User: A binder has to displace water from the surface it covers, which is favorable over greasy side chains but costly over charged ones. How does that problem look on the N-acetylgalactosamine-specific PTS system EIIB component 1 from Enterobacteriaceae?

Target sequence: MSSPNILLTRIDNRLVHGQVGVTWTSTIGANLLVVVDDVVANDDIQQKLMGITAETYGFGIRFFTIEKTINVIGKAAPHQKIFLICRTPQTVRKLVEGGIDLKDVNVGNMHFSEGEKANQQ

Starting nanobody: EVQLVESGGGLVQAGGSLRLSCAASGFTFRLYDMGWYRQAPGKQRVVVASIGLDGSASYSNSVKGRFTISRDNAKNTVYLQMNSLKPEDTAVYYCAKISGFGAIGDGDDVDYWGQGTQVTVSS

Modelled complex:
Amino acid sequence: MSSPNILLTRIDNRLVHGQVGVTWTSTIGANLLVVVDDVVANDDIQQKLMGITAETYGFGIRFFTIEKTINVIGKAAPHQKIFLICRTPQTVRKLVEGGIDLKDVNVGNMHFSEGEKANQQ
Amino acid sequence: EVQLVESGGGLVQAGGSLRLSCAASGFTFRLYDMGWYRQAPGKQRVVVASIGLDGSASYSNSVKGRFTISRDNAKNTVYLQMNSLKPEDTAVYYCAKISGFGAIGDGDDVDYWGQGTQVTVSS
Repeated sequence: MSSPNILLTRIDNRLVHGQVGVTWTSTIGANLLVVVDDVVANDDIQQKLMGITAETYGFGIRFFTIEKTINVIGKAAPHQKIFLICRTPQTVRKLVEGGIDLKDVNVGNMHFSEGEKANQQ
Repeated sequence: EVQLVESGGGLVQAGGSLRLSCAASGFTFRLYDMGWYRQAPGKQRVVVASIGLDGSASYSNSVKGRFTISRDNAKNTVYLQMNSLKPEDTAVYYCAKISGFGAIGDGDDVDYWGQGTQVTVSS
């Protein structure tokens, strides 16, 4: 049994906006966007909007709270190549504290080894 | 409010077929994995099949090759085609909205359950 296939974690306080998230999904070979945000996980309007973006480019998308992510990320199948999108460095910190191994973290358009305050893009 | 309404259950002879439907409302259906679970008398509710938002399907070993899960995003409906039914398939079948990865599991990633529809397979 392998760990979840998380290709990259991005910190972006707009989460999925314009084509930034979708472009990165295509570039890194991901097929599934996982948006981790306690607000969006309960906001059908934002989910519908981000969902339209993901559908436009043929990608799957999931919306989880931080707690839900910690509980379910280990159930991801190997073929689910995950691009994890977080709003803030605190979100990333909480995921790591919950036991998720996030080795590569991108802030805005930058790539980091661990979480850091997000730059607005 | 989330609603999941199952239909299509009933009494059928062993070897027969049934098609279950689950009409979903109250959420953006196409963005969620969906599943069918079942609960036999005195037993725990267990997964039968799940289907991802991309249409990919997973099945428990006991139904693989006999049951087919499908979804119609235009109708907000998930289906379970059950062929070659056995008395062991007798159970209440539940539609499930899943916030997870669609893996065969114990139901911890299920957000909402339907009311269930009875399937009875006589020998």

Advisor: The site mixes both kinds of side chain across helices, strands and loops. All structures and binding effects here are computed by a model, not measured. Each mutant is compared with the template, meaning the best design so far. Numbering runs sequentially along each chain, without an antibody scheme.

User: What happens with Arg30Lys in the binder's CDR1 loop and Gly100His in CDR3?

Advisor: Predicted binding is reduced, so the start remains the template. One swap keeps a positive charge, and the other puts a ring where there was no side chain. Neither design is placed reliably on the target, so contacts cannot explain the drop.

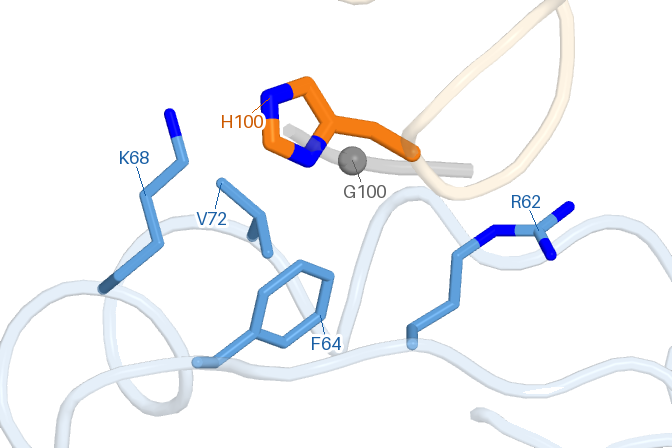
Gly100His is shown near target Arg62, Phe64, Lys68 and Val72, with the old residue gray, the new one orange and the target's residues blue. Dashes in these pictures mark polar contacts in a single prediction; the description keeps to bonds found in a majority of the models.

User: What about Asp33Tyr in CDR1, with Ser99Arg and Phe101His in CDR3?

Advisor: This mutant scores below the template. It removes a negative charge, adds a positive one and makes a greasy ring more polar. With its position uncertain, no single swap can be blamed.

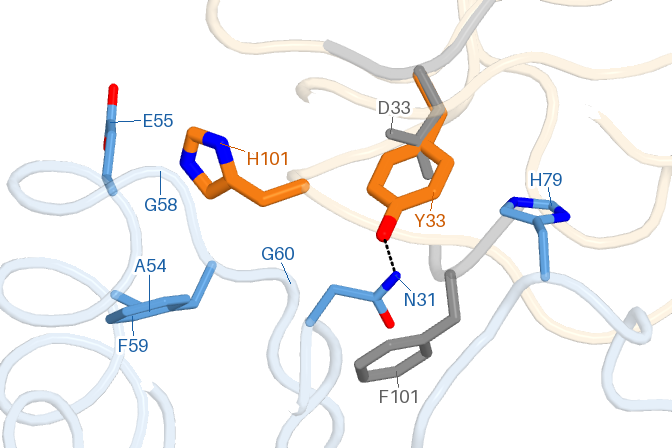
Phe101His and Asp33Tyr appear with target Ala54, Glu55, Phe59 and His79, the old binder laid onto the new pose.

User: And Asp33Glu, Ser99Lys and Phe101Arg at those same positions?

Advisor: The combination is predicted to be harmful. The acid survives in longer form while CDR3 gains two positive charges, but there is no dependable structure to show which change matters.

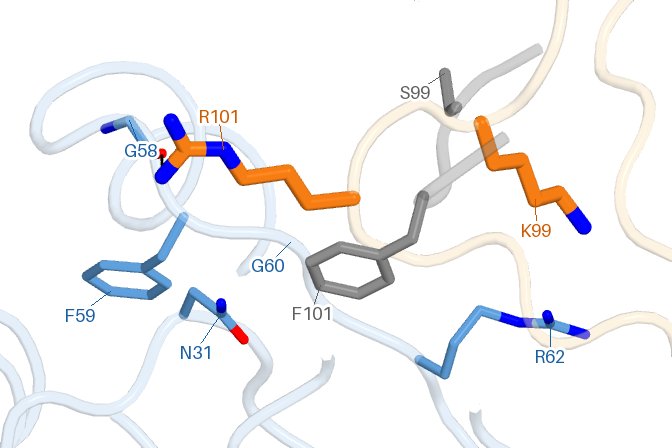
Phe101Arg and Ser99Lys appear with target Phe59, Gly60 and Arg62, the old binder laid onto the new pose.

User: What does Phe101Asp do alone?

Advisor: It makes the nanobody less likely to bind, by the model. A small acid replaces a large hydrophobic ring, so the ring may be useful, although no settled pose supports that inference.

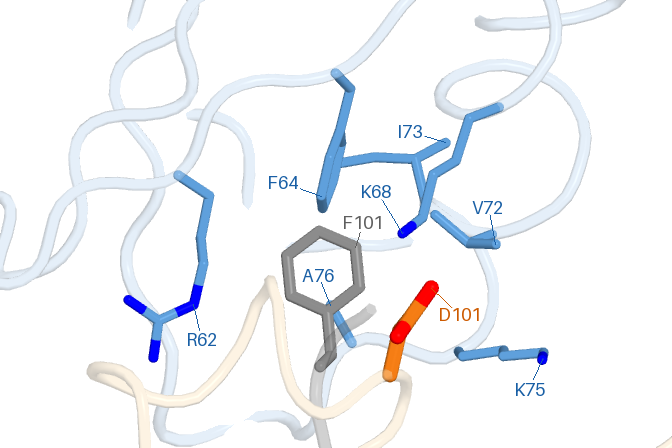
Phe101Asp is shown with target Phe64, Val72, Ile73 and Lys75.

User: How does Gly100Leu fare?

Advisor: It scores below the template. Contacts remain unresolved, but glycine's small size or backbone freedom may suit this position, which would also fit the histidine mutant.

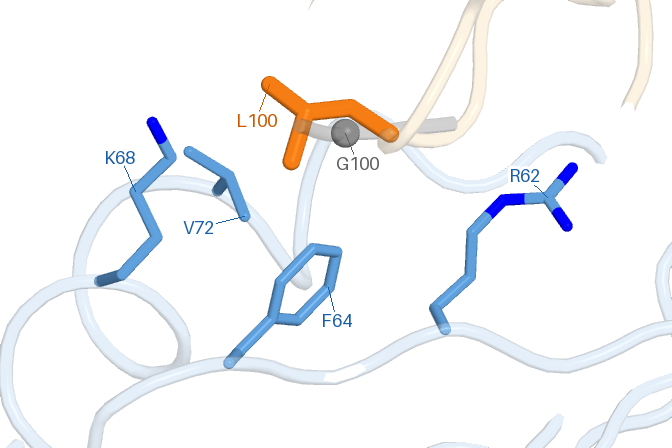
Gly100Leu is shown with target Arg62, Phe64, Lys68 and Val72.

User: What about Ala57Thr in CDR2?

Advisor: The swap is predicted to be harmless, with about the same result as the template, and it is not kept. The extra hydroxyl and methyl groups leave the binder's placement uncertain.

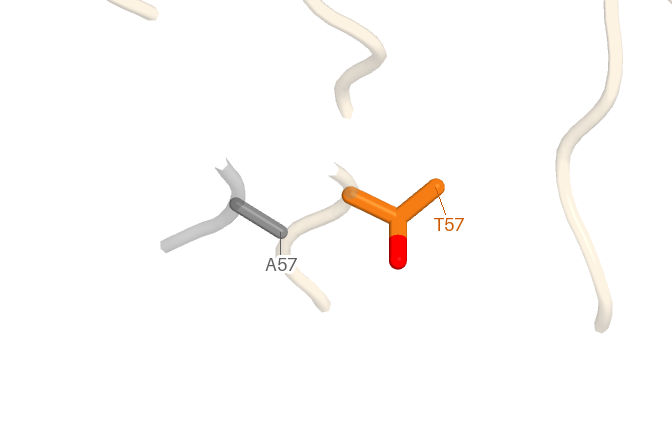
Ala57Thr is shown with no target residue close enough to draw.

User: And Ser99Phe?

Advisor: The modelled interface improves, and this mutant becomes the template. Where the serine version has no clear placement, the binder now settles with Phe99 against target Phe64, Lys68 and Val72. The ring probably helps in this design by covering nonpolar surface, including the hydrocarbon stretch of the lysine.

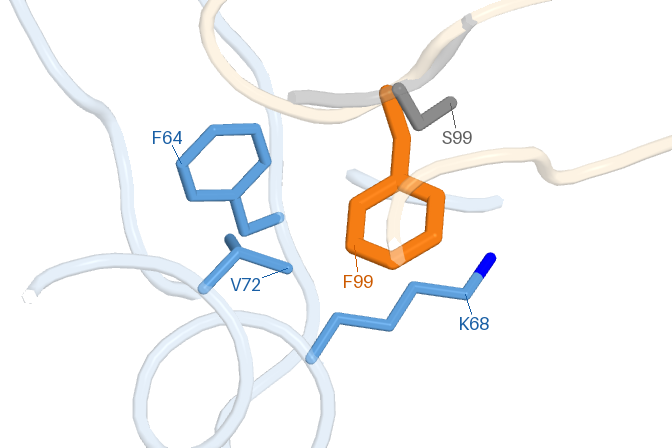
Ser99Phe is shown with target Phe64, Lys68 and Val72.

User: What comes of Thr28His and Tyr32Phe, both in CDR1?

Advisor: Predicted binding is sharply reduced. In the template, Thr28 hydrogen-bonds to target Asp44 through both backbone and side chain, and Tyr32 hydrogen-bonds to target Gln47. The mutant lacks both hydroxyls and has no reliable pose. Losing those polar links is a plausible cause, though the swaps are not separated.

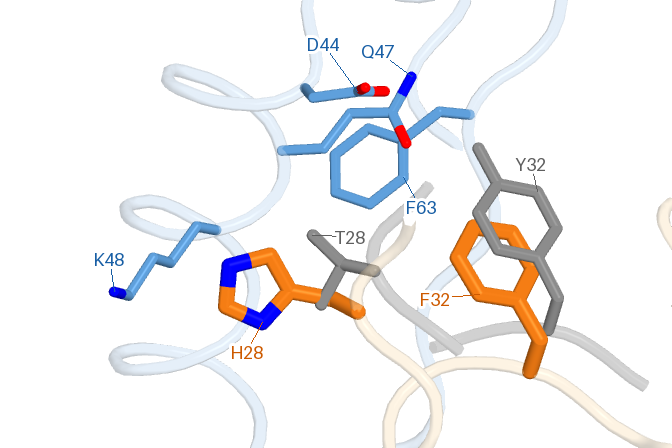
Thr28His and Tyr32Phe are shown with target Asp44, Gln47, Lys48 and Phe63.

User: What about Phe99Lys with Phe101Lys?

Advisor: That mutant scores far below the template. Besides the Phe99 contacts, it gives up Phe101, which nestles among target Leu32, Val34, Phe64, Val72, Ile73, Lys75, Ala76, Gln80 and Ile82. This largely hydrophobic pocket would poorly repay a lysine for shedding its water, which may be why the pose becomes uncertain.

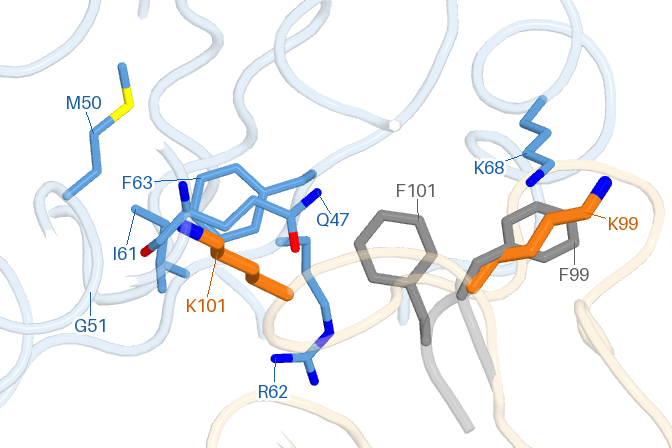
Phe101Lys and Phe99Lys appear with target Ile61, Arg62, Phe63 and Lys68, the mutant laid onto the earlier pose.

User: And Gly100Trp with Asp108Glu, further along CDR3?

Advisor: The modelled interface deteriorates severely. The template's Gly100 backbone hydrogen-bonds to target Arg62, and its Asp108 forms a salt bridge with target Lys75. Tryptophan could crowd the backbone contact, or the longer acid could misplace its charge, but the mutant's structure is too uncertain to tell.

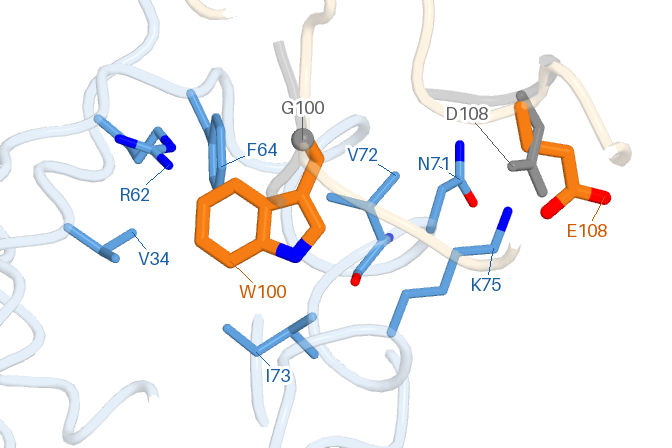
Gly100Trp and Asp108Glu appear with target Arg62, Phe64, Val72 and Lys75, the mutant laid onto the earlier pose.

User: How do Leu31Thr in CDR1 and Ile104Thr in CDR3 fare?

Advisor: Together they are predicted to be helpful, and both enter the template. Leu31 rests against target Gln47, whereas in the shifted pose Thr31 lies against target Ala54, Glu55 and Gly60. Its backbone hydrogen-bonds to the backbone of target Ile61 and also to target Arg62. Thr104 only grazes target Lys75, where isoleucine has no lasting contact.

The binder loses the hydrogen bonds from Thr28 and Tyr32 to target Asp44 and Gln47. In exchange, Thr28 meets target Gly51 and Ile52, and the Phe101 backbone bonds to target Gln80. The smaller residue at 31 may let CDR1 approach the target strand, although neither swap is tested alone.

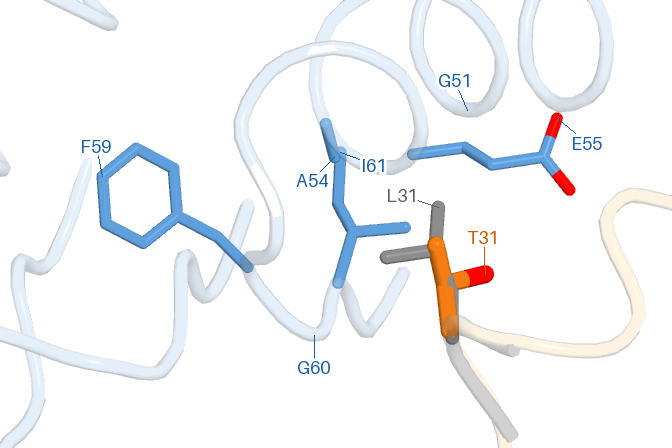
Leu31Thr appears with target Ala54, Glu55, Gly60 and Ile61, the old binder laid onto the new pose.

User: What about Thr31Tyr, Phe101Tyr and Asp108Glu?

Advisor: By the model, this mutant is far less likely to bind, and it has no settled position. Tyrosine may be too large for Thr31's place beside the target strand, and at 101 it brings a hydroxyl to a greasy pocket. Asp108 only brushes target Lys68 in this template, making it a less obvious suspect.

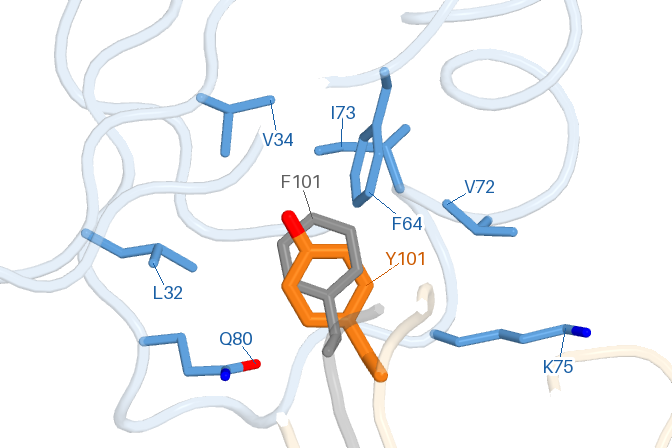
Phe101Tyr is shown with target Leu32, Val34, Phe64, Ile73 and Gln80.

User: What do Asp33Ser and the CDR3 swap Asp109Thr do?

Advisor: They are predicted to be very harmful. The template has salt bridges from Asp33 to target Arg62 and from Asp109 to target Lys68. Neutral hydroxyls cannot replace that charge pairing, and the pose becomes unreliable, suggesting that at least one acid matters.

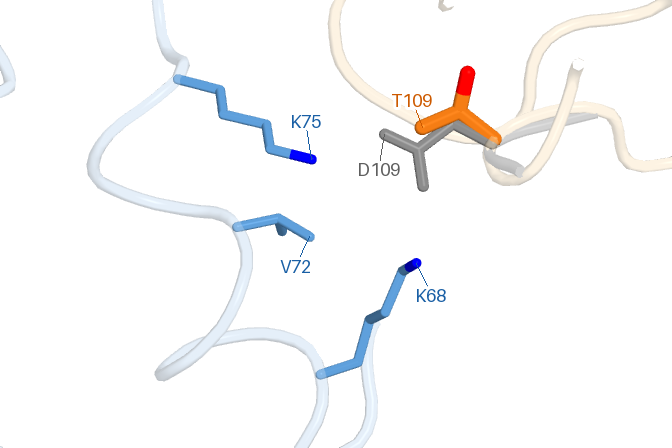
Asp109Thr appears with target Lys68, Val72 and Lys75, the mutant laid onto the earlier pose.

User: And Phe29Asn, Thr31Trp and Tyr32Glu, all in CDR1?

Advisor: Predicted binding is greatly reduced, with no dependable placement. In the template, Phe29 skims target Glu55, and Tyr32 lightly touches target Gln47 and the strand from Ile61 to Phe63. Tryptophan may obstruct the close backbone pairing at 31, but the loss of either neighboring ring could also contribute.

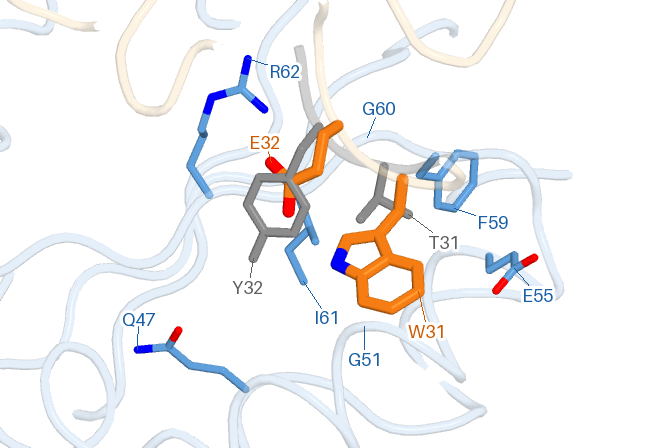
Thr31Trp and Tyr32Glu are shown with target Gln47, Glu55, Ile61 and Arg62.

User: What happens with Thr31Arg plus Ile98Thr and Phe99Ser in CDR3?

Advisor: The result scores far below the template, and its contacts cannot be assigned. Ile98 has no steady partner to lose, but Phe99 covers target Phe64 and Lys68. Arginine at 31 adds bulk and a positive charge near target Arg62, so crowding or repulsion may compound the lost packing.

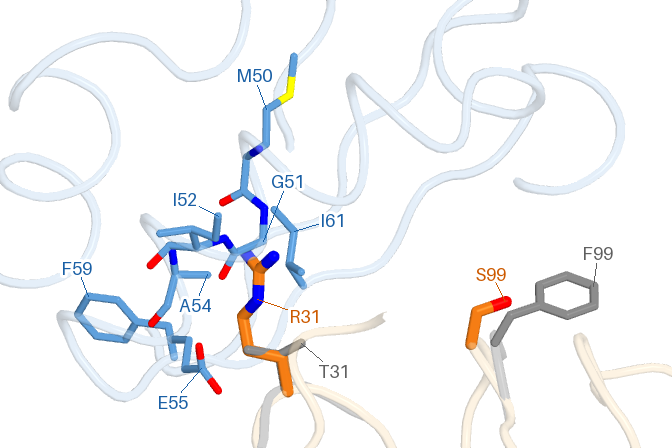
Thr31Arg and Phe99Ser appear with target Gly51, Ala54, Glu55 and Ile61, the mutant laid onto the earlier pose.

User: How about Thr28Arg with Phe99Asp?

Advisor: The modelled interface deteriorates badly, leaving no clear pose. Thr28 fits against target Gly51, Ile52 and Glu55, where arginine may be too long despite the nearby acid. Aspartate at 99 could pair with target Lys68, but would also put a charge beside target Phe64. Either swap could be responsible.

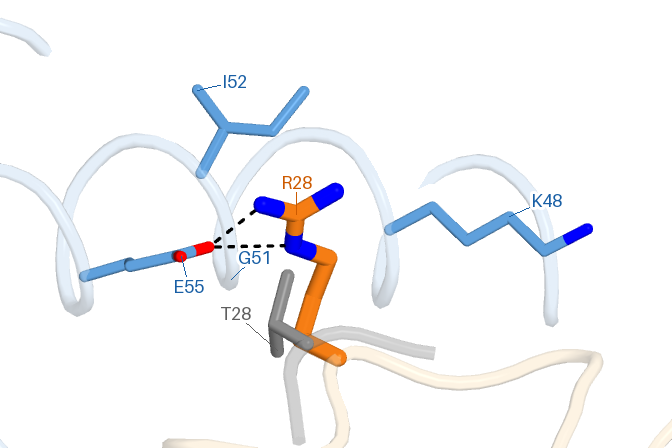
Thr28Arg is shown with target Lys48, Gly51, Ile52 and Glu55.

User: What about Phe29Leu, Arg30Ser and Phe99Asn?

Advisor: Predicted binding is improved, and all three pass into the template. Ser30 hydrogen-bonds to target Glu55, which the arginine simply leans on. Asn99 keeps the contact with target Phe64, adds a hydrogen bond to the backbone of target Phe63, and bonds through its own backbone to target Lys68. Leu29 loses the faint touch on target Glu55, and Thr28 leaves target Ile52. The new hydrogen bonds may outweigh the lost packing, though the credit belongs to the set.

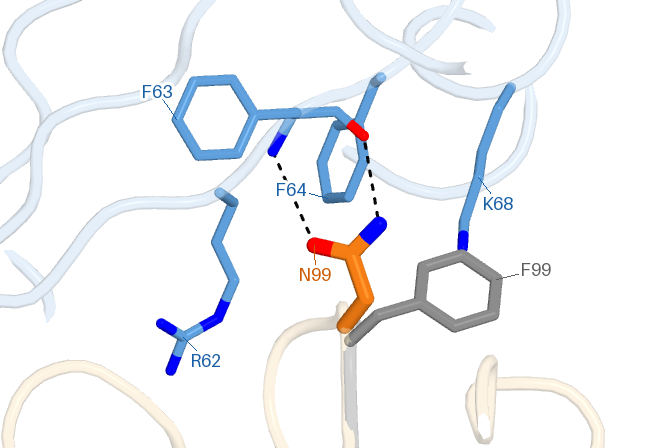
Phe99Asn is shown with target Arg62, Phe63, Phe64 and Lys68.

User: And Leu29Phe with Asn99Gly and Gly102Ile in CDR3?

Advisor: This mutant scores above the template and replaces it. Gly99 gives up the asparagine's hydrogen bonds and merely brushes target Arg62 and Phe64. Phe29 again grazes target Glu55, and Ile102 just reaches target Lys75, Ala77 and Gln80, where glycine has no steady contact.

Those light touches hardly explain the gain. Elsewhere, however, Thr28 regains target Ile52, while target Arg62 gains packing from binder Tyr32 and a hydrogen bond from the Phe101 backbone. The swaps may together help neighboring residues settle.

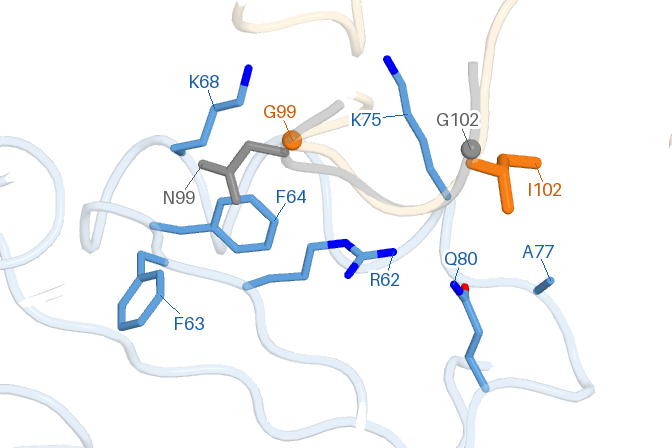
Asn99Gly and Gly102Ile are shown with target Arg62, Phe64, Lys75, Ala77 and Gln80.

User: Which design ranks highest overall?

Advisor: That last mutant does, with predicted binding far above the start. It differs from the start by Arg30Ser, Leu31Thr, Ser99Gly, Gly102Ile and Ile104Thr, and its interface is modelled with confidence.

Its sequence: EVQLVESGGGLVQAGGSLRLSCAASGFTFSTYDMGWYRQAPGKQRVVVASIGLDGSASYSNSVKGRFTISRDNAKNTVYLQMNSLKPEDTAVYYCAKIGGFIATGDGDDVDYWGQGTQVTVSS

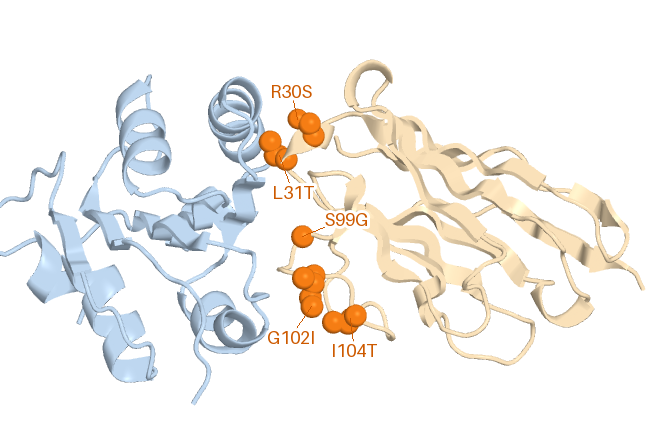
The whole complex shows the target in pale blue and the binder in pale orange, with side chains that differ from the start as orange spheres.

User: What does this target want from a binder?

Advisor: The predictions favor a hydrophobic ring at binder position 101, filling the pocket around target Leu32, Val34, Phe64 and Ile82, with glycine beside it at 100. In CDR1 they favor small polar residues: Thr28 against the target helix, Ser30 bonding to target Glu55, and Thr31 pairing its backbone with target Ile61.

Around these, acids meet the target's positive charges. Binder Asp33 pairs with target Arg62, and Asp108 and Asp109 with target Lys75. Binder Tyr32 lies against target Ile61 and Arg62, and Tyr112 hydrogen-bonds to target Asp44. Position 99 is more adaptable, since phenylalanine, asparagine and glycine each appear in an improved mutant, though no charged residue does.

The predictions disfavor polar or charged replacements at 101, added bulk at 28, 31 or 100, and removing the acids at 33 and 109 together. Single swaps support this only at 100 and 101, and the other warnings are inferred from combined changes.